Redesigning an antibody Fv against an SMI1/KNR4 family protein

The starting design is an antibody Fv that sits against a mixed surface of loops, strands and helix on an SMI1/KNR4 family protein from Bacillales. All structures and binding effects described here are computed, and none is measured.

Target sequence: MRGKKFPRELKQFYNEIGYGFVCKSIESRFNRIMGPGSVLDFINGEDIYLDDIRLDHYTDENELVFYEVSELSCLVMNLDEEDTDGCCPIYYEGDLIANSLEDFLRKMNRNPNYYLKK

Starting design: VH: EVQLVESGGGLVQPGGSLRLSCAASGYDFDYYAMNWVRQAPGKGLEWVGMITPLEGITRYNQKFKDRFTISVDKSKNTLYLQMNSLRAEDTAVYYCARFASSRGYNGLGYWGQGTLVTVSS VL: DIQMTQSPSSLSASVGDRVTITCRASKTIKRYLAWYQQKPGKAPKLLIYSASNLQSGVPSRFSGSGSGTDFTLTISSLQPEDFATYYCQQFSIYSSTFGQGTKVEIK

Backbone model:
């Protein structure tokens, strides 16, 4: 991973919650947390992301794509802003939407559309 | 089964306005980008624009950006095209279309039958 | 904006012929290209996505190739139902463009 590594909170999420749990929630191909293999495949432009047009948009080495929203967008963690607890802030198209993965999950549980503009 | 049905076409005078509808069924509307494509009689296909229904993100052919607006009503699984300041060259069949797969960003796999808009003075 | 130039504009061919249609993009579009078939009075039908991937239900005599700026649709042995107009389309994160079309006619 060229200059990108999983923040500690995200690693902990994968180890404790597991990728398969999130993927089982729906038939939907979007609006979900990517497993660690998918995160790496997106970084490398491989497998199902080989011809993904979002690769031309999400080019910042300081941002980790971890959540797919739509054909045009993803959520990112800002790796430069990882705090001492291993938490990275989460951005949607430049807007700060959560201070950590836990914060994001709490907000999503209350309203799965909270970061989307009406 | 995925179905897309356009409506709202008809005869309109130059300078007029018209709103087209595309009723979608057979899939989860919120999770697939929707497109408008038009075809003037005897001419080729022309991409008008697209929208991601979940986010409301739109993209337009720059030719139409100032006159055409794409929107959705997610509660009705319906895509709209609002066309203003219509001109004779806007006469065309208008299709709505959806990507074949959520990972196949390079192909419109589902199309409606089209609705004819005629702009005539 | 990316322009897509399709060649030829029309061609005449016989059943059994190998037919080749090309599209050229004004800038690299990697493999973000689709091919469509359209018959008069009908909506287009997707044949090929991502430059070379055959859409489900499309006969294997259709194939696509290319990357970057130059792309080709090939029909290995033309059938009566293949007389139609063919279009390429590119997608980018910002916009999309169709080629002007290639009409394939009976010789």
């Amino acid at each position: 991973m060229r200059g990108k590594k999983f923040p500690r909170e995200l690693k902990q999420f994968y180890n404790e919650i597991g990728y398969g749990f999130v993927c089982k929630s729906i038939e939907s191909r979007f609006n979900r947390i990517m497993g660690p293999g998918s995160v790496l495949d997106f970084i490398n432009g491989e497998d199902i992301y080989l011809d993904d047009i979002r690769l031309d948009h999400y080019t910042d080495e300081n941002e980790l794509v971890f959540y797919e929203v739509s054909e045009l967008s993803c959520l990112v963690m800002n790796l430069d802003e990882e705090d001492t607890d291993g938490c990275c802030p989460i951005y949607y198209e430049g807007d700060l939407i959560a201070n950590s993965l836990e914060d994001f999950l709490r907000k999503m549980n209350r309203n799965p559309n909270y970061y989307l503009k009406k | 089964e995925v179905q897309l049905v356009e409506s709202g076409g008809g005869l309109v005078q130059p300078g007029g306005s018209l709103r087209l509808s595309c009723a979608a069924s057979g899939y989860d509307f919120d999770y697939y980008a929707m497109n408008w494509v038009r075809q003037a009689p005897g001419k080729g296909l022309e991409w008008v624009g697209m929208i991601t229904p979940l986010e409301g993100i739109t993209r337009y052919n720059q030719k139409f950006k100032d006159r055409f607006t794409i929107s959705v009503d997610k509660s009705k699984n319906t895509l709209y095209l609002q066309m203003n300041s219509l001109r004779a060259e806007d006469t065309a069949v208008y299709y709505c279309a959806r990507f074949a797969s959520s990972r196949g960003y390079n192909g419109l796999g589902y199309w409606g039958q089209g609705t004819l808009v005629t702009v005539s003075s | 904006d990316i322009q897509m130039t399709q060649s030829p504009s029309s061609l005449s061919a016989s059943v059994g012929d190998r037919v080749t249609i090309t599209c050229r993009a004004s800038k690299t579009i990697k493999r973000y290209l689709a091919w469509y078939q359209q018959k008069p009075g009908k909506a287009p039908k997707l044949l090929i996505y991502s430059a070379s991937n055959l859409q489900s239900g499309v006969p294997s005599r259709f194939s696509g190739s290319g990357s970057g700026t130059d792309f080709t649709l090939t029909i290995s042995s033309l059938q009566p139902e293949d007389f139609a107009t063919y279009y390429c389309q590119q997608f980018s994160i910002y916009s999309s463009t169709f080629g002007q079309g290639t009409k394939v006619e009976i010789k």

Numbering runs sequentially along each chain. Binder residues are marked VH or VL, and unmarked residues belong to the target.

VH M50, T52, I57 and R59 gather around L72, while VH A33, F99 and Y105 meet E71. VH Y31 rests against N31, and VH E55 hydrogen-bonds to S70, S73 and Y92. Nearby, VL K30 and R31 form salt bridges with D56 and D51. Each round modifies the current lead and is compared with it.

1. Q: Is VL I93→F deleterious to binding of the target? A: No, it is predicted to be about neutral. Isoleucine lies against I53, R54 and L72. Phenylalanine keeps R54 and L72 but trades I53 for H57, apparently an even exchange. The starting design remains the current lead.

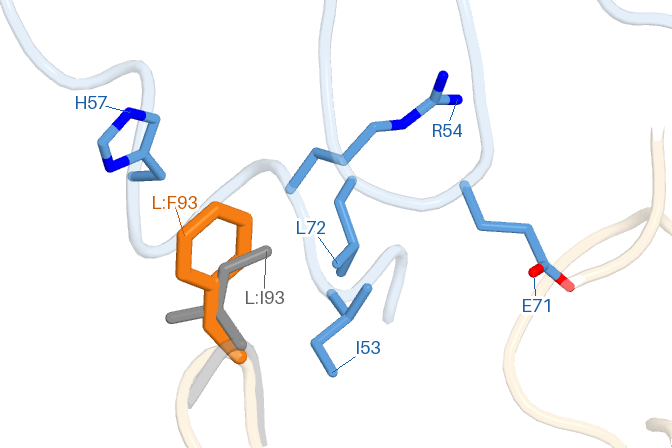
VL I93→F near I53, R54, H57 and L72, with the old side chain gray, the new one orange and target residues blue. The close-ups each come from a single predicted structure, whose polar contacts are dashed; the discussion ignores those that don't recur across predictions.

2. Q: In which direction does VH I57→V push binding? A: Nowhere much, by prediction. Isoleucine leans on L72, whereas the shorter valine only grazes L72 and Y92. That contact seems dispensable, perhaps because other side chains also cover L72. The lead is unchanged.

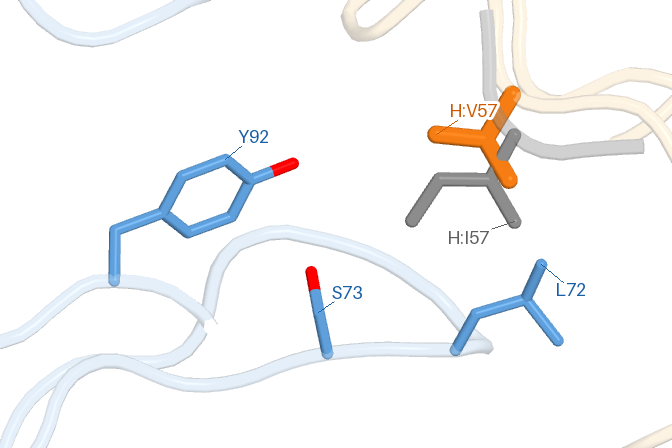
VH I57→V beside L72, S73 and Y92.

3. Q: Would VH L54→Y, VH R103→L and VL F91→M together tighten or loosen the grip on the target? A: Neither, in the model. VH Y54 keeps leucine's contacts with N31 and L116, reaches V69, and hydrogen-bonds to N31 and N113. VH residue 103 moves from I48 to R29, and VL residue 91 still only brushes I53. Gains and losses may cancel, and the set is not kept.

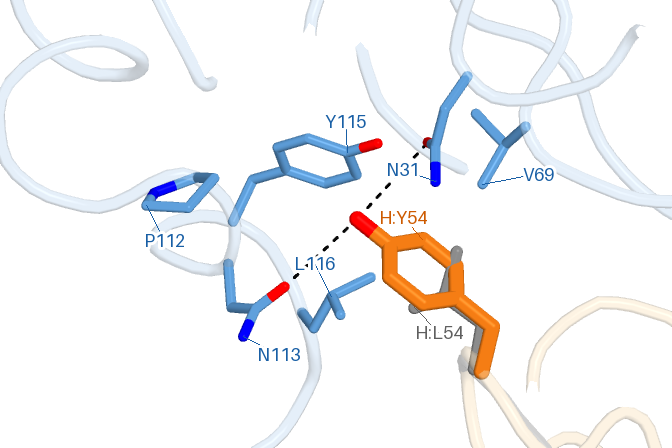
VH L54→Y among N31, V69, N113 and L116.

4. Q: With VH E55→F, does the binder become less sticky toward the target? A: Yes, it is predicted to be far less sticky. Glutamate lies against V69 and Y92 and hydrogen-bonds to S70, S73 and Y92. The variant yields no reliable pose, so its contacts are unknown, but a bulky nonpolar ring is presumably a poor partner for those hydroxyls. Glutamate stays.

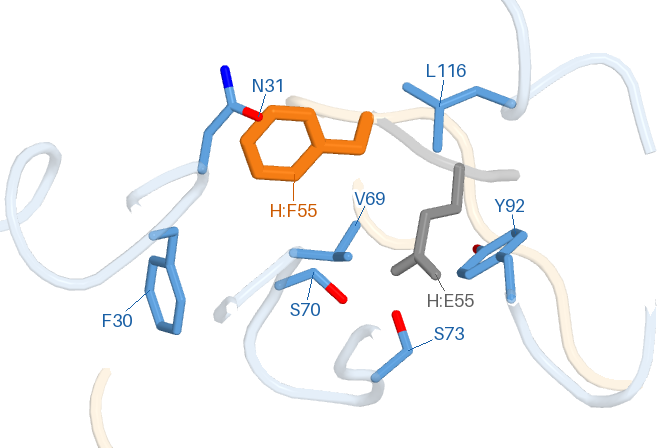
VH E55→F near V69, S70, S73 and Y92.

5. Q: Does VH A33→H help or hurt? A: It helps predicted binding. Alanine touches E71 and hydrogen-bonds to it through the backbone. Histidine loses that bond but contacts both E71 and L72. The pose shifts, bringing VH Y31 to I26 and S28 and moving VH L54 from L116 to R29. The benefit may come from this reseating as much as from the ring itself. This variant becomes the current lead.

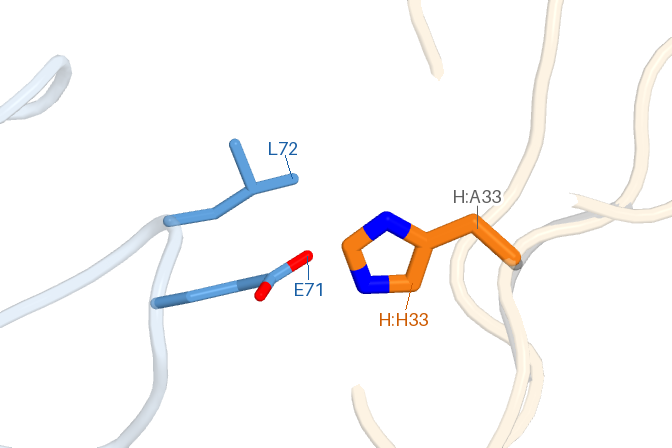
VH A33→H beside E71 and L72, with the old binder laid onto the new pose.

6. Q: Would VH L54→A, VL Y32→F and VL I93→Q together compromise the binder's hold? A: Yes, the computed hold weakens. VH A54 only skims R29, which leucine rested against. VL F32 lacks the hydroxyl of tyrosine and loses its hydrogen bonds to the backbone of D51 and I53. VL Q93 swaps nonpolar contact with I53 and L72 for contact with H57 and a bond to the L72 backbone. Any of these could be responsible, and all are dropped.

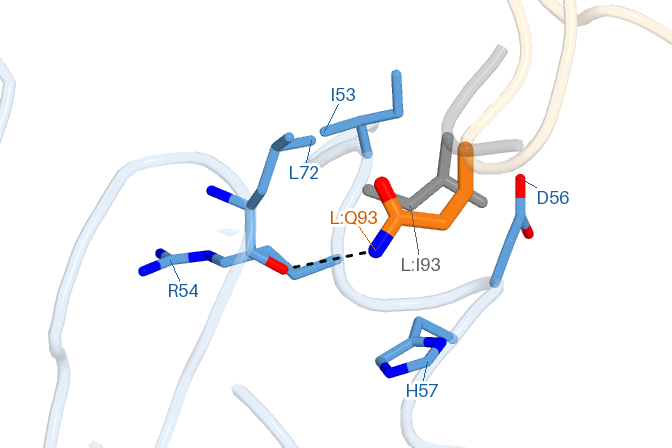
VL I93→Q among I53, R54, H57 and L72.

7. Q: Is the combination of VH H33→A, VH S102→G and VL F91→I deleterious to binding? A: No, it is predicted to be advantageous. VH A33 regains its backbone bond to E71 and touches L72. VH G102 gives up serine's bond to E27, and VL I91 brushes I53, where phenylalanine had no steady contact. The pose shifts again, setting VH Y31 against F30 and N31 with its backbone bonded to that of E71. This round cannot apportion the credit, and all three substitutions enter the current lead.

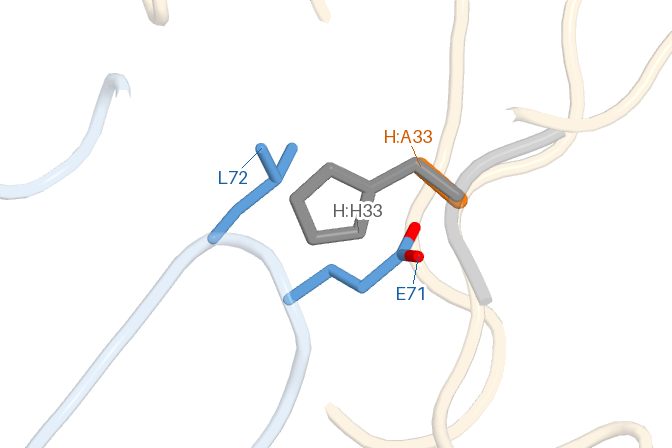
VH H33→A beside E71 and L72, with the old binder laid onto the new pose.

8. Q: In which direction does VH T52→V push binding? A: Upward, by prediction. Both residues rest against L72 and are similar in shape, but valine has a methyl in place of the hydroxyl, which plausibly suits a leucine neighbor better. VH E55 also recovers its hydrogen bond to Y92. Valine joins the current lead.

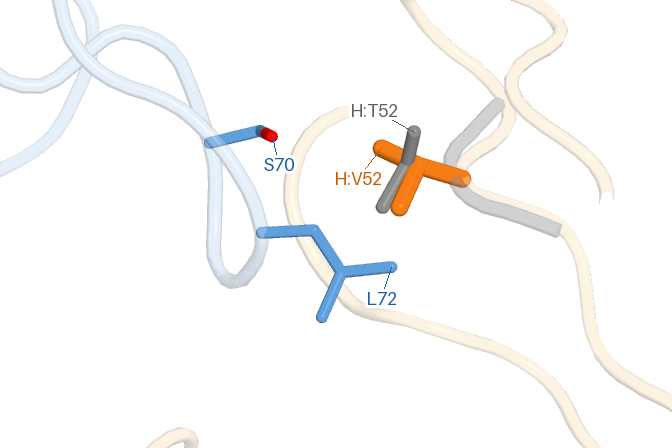
VH T52→V next to S70 and L72.

9. Q: Would VH E55→N tighten or loosen the grip? A: It is expected to loosen it greatly. Asparagine still bonds to S73 and Y92, but loses the S70 bond and the V69 contact. Elsewhere, VH R103 comes close to the like-charged R29. Together with round 4, this suggests that the site needs glutamate's reach, its charge or both. The substitution is discarded.

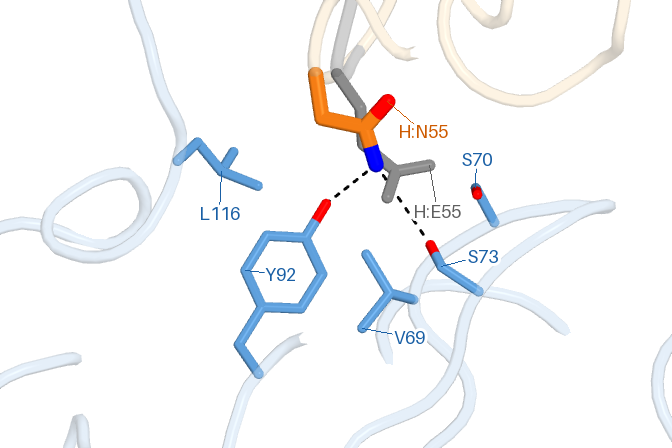
VH E55→N among V69, S70, S73 and Y92.

10. Q: With VH Y105→F, does the binder become less sticky? A: No, it is modelled as about equally sticky. In the current lead, tyrosine only grazes D51, D52 and I53, so its hydroxyl probably contributes little. Phenylalanine settles against I53 and E71, and the backbones of VH G104 and I48 form a hydrogen bond, with no clear benefit. Tyrosine stays.

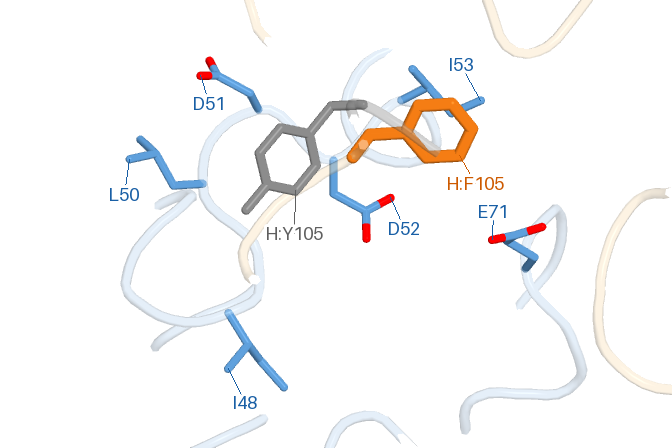
VH Y105→F near I48, D51, D52, I53 and E71.

11. Q: Does VL I91→V help or hurt? A: It hurts predicted binding badly. Both side chains only brush I53, so their direct contacts do not explain the drop. However, the pose shifts, and VH Y31 leaves F30, N31 and the E71 backbone for I26. Isoleucine may therefore support the overall seating in a way the smaller valine cannot, and it is retained.

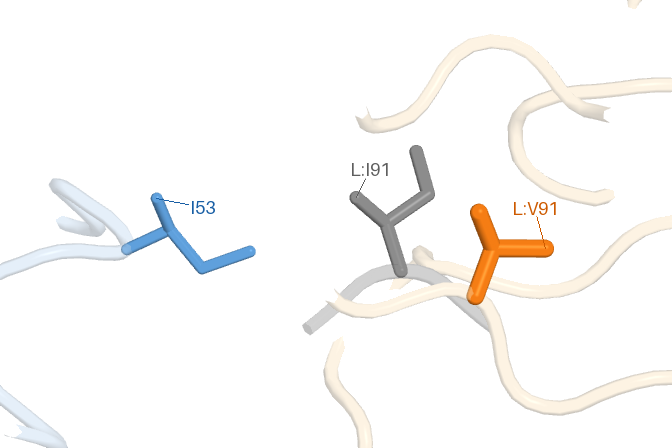
VL I91→V near I53.

12. Q: Would VH G102→S likely compromise the hold? A: Unlikely; the computed hold stays about the same. Glycine has only glancing contact with R29, as does serine with I26 and R29, while VH R103 slips off I48. This hints that glycine was not the main source of the gain in round 7. The lead keeps glycine.

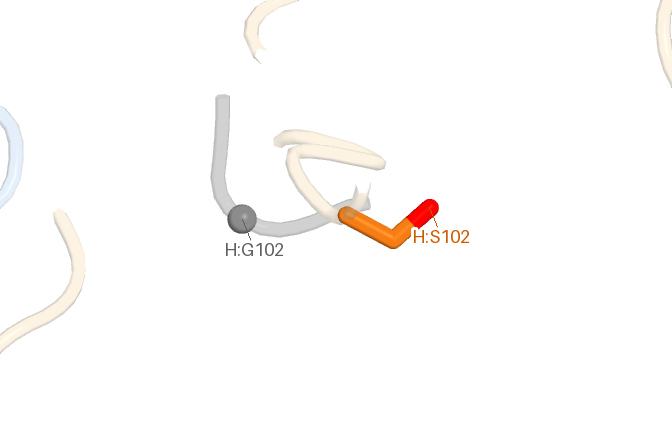
VH G102→S, with the old binder laid onto the new pose and no target residue close enough to draw.

13. Q: Is VH Y31→M deleterious to binding? A: Yes, severely so in the prediction. Tyrosine lies against F30 and N31, hydrogen-bonds to N31, and pairs its backbone with that of E71. Methionine keeps only the F30 contact. VH A33 also loses L72, and VH F99 loses E71. The rigid ring with its polar tip seems to steady this whole patch, and tyrosine stays.

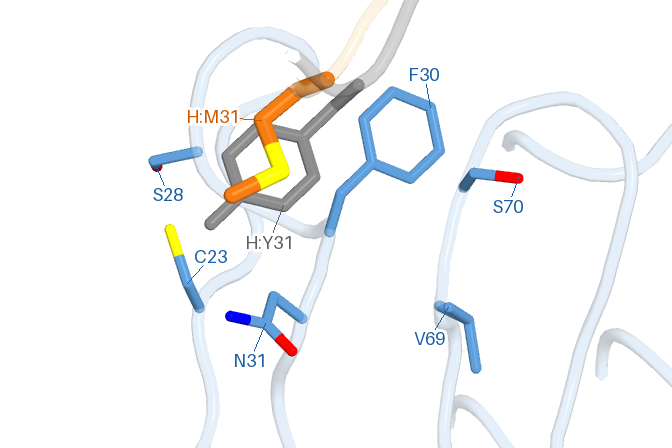
VH Y31→M near F30, N31, V69 and S70.

14. Q: In which direction does VH Y105→M push binding? A: Predicted binding stays roughly put. Methionine rests against E71, replacing tyrosine's light contacts with D51, D52 and I53. As in round 10, the position appears tolerant of another large side chain. The lead is unchanged.

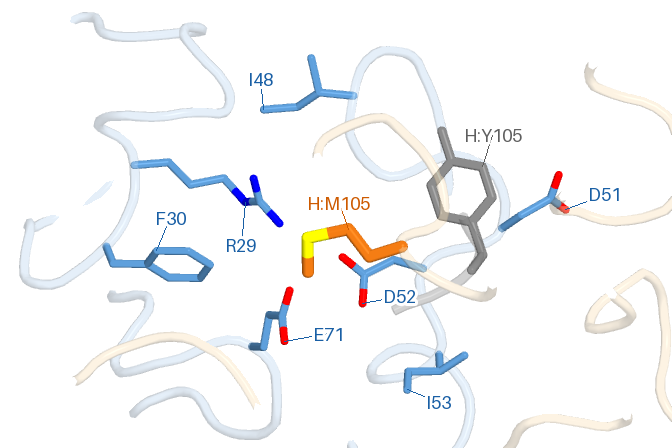
VH Y105→M near D51, D52, I53 and E71.

The best design overall is the lead from round 8, which differs from the start by VH T52→V, VH S102→G and VL F91→I. It is predicted to bind far better than the start, with a confidently modelled interface.

Final design: VH: EVQLVESGGGLVQPGGSLRLSCAASGYDFDYYAMNWVRQAPGKGLEWVGMIVPLEGITRYNQKFKDRFTISVDKSKNTLYLQMNSLRAEDTAVYYCARFASGRGYNGLGYWGQGTLVTVSS VL: DIQMTQSPSSLSASVGDRVTITCRASKTIKRYLAWYQQKPGKAPKLLIYSASNLQSGVPSRFSGSGSGTDFTLTISSLQPEDFATYYCQQISIYSSTFGQGTKVEIK

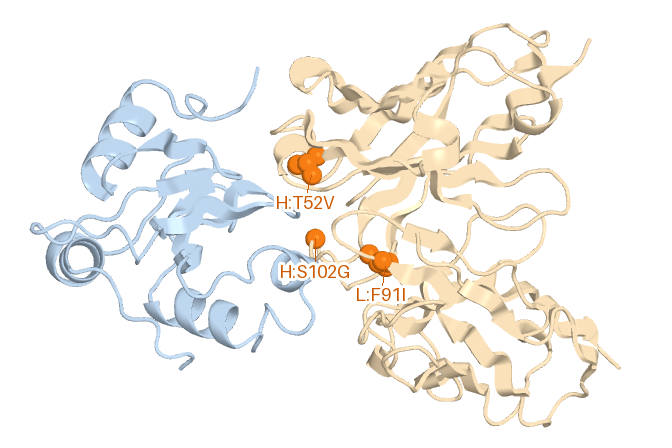
The whole final complex, with the target pale blue, the binder pale orange and the side chains that differ from the start as orange spheres.

What does this target want from a binder? The predictions favor glutamate at VH 55 to engage S70, S73 and Y92, and tyrosine at VH 31 to cover F30 and N31. They favor nonpolar company for L72, with valine preferred to threonine at VH 52. They also favor isoleucine at VL 91, probably for its effect on the pose. At VH 33, histidine helps in one setting, but the best design uses alanine with a backbone bond to E71.

That design also keeps VL K30 and R31 paired with the acidic D56 and D51, although neither is tested by substitution. VH 57, 102 and 105 and VL 93 tolerate the single substitutions tried, without clear gain. The predictions argue against phenylalanine or asparagine at VH 55, methionine at VH 31, valine at VL 91, and the combination of VH A54, VL F32 and VL Q93.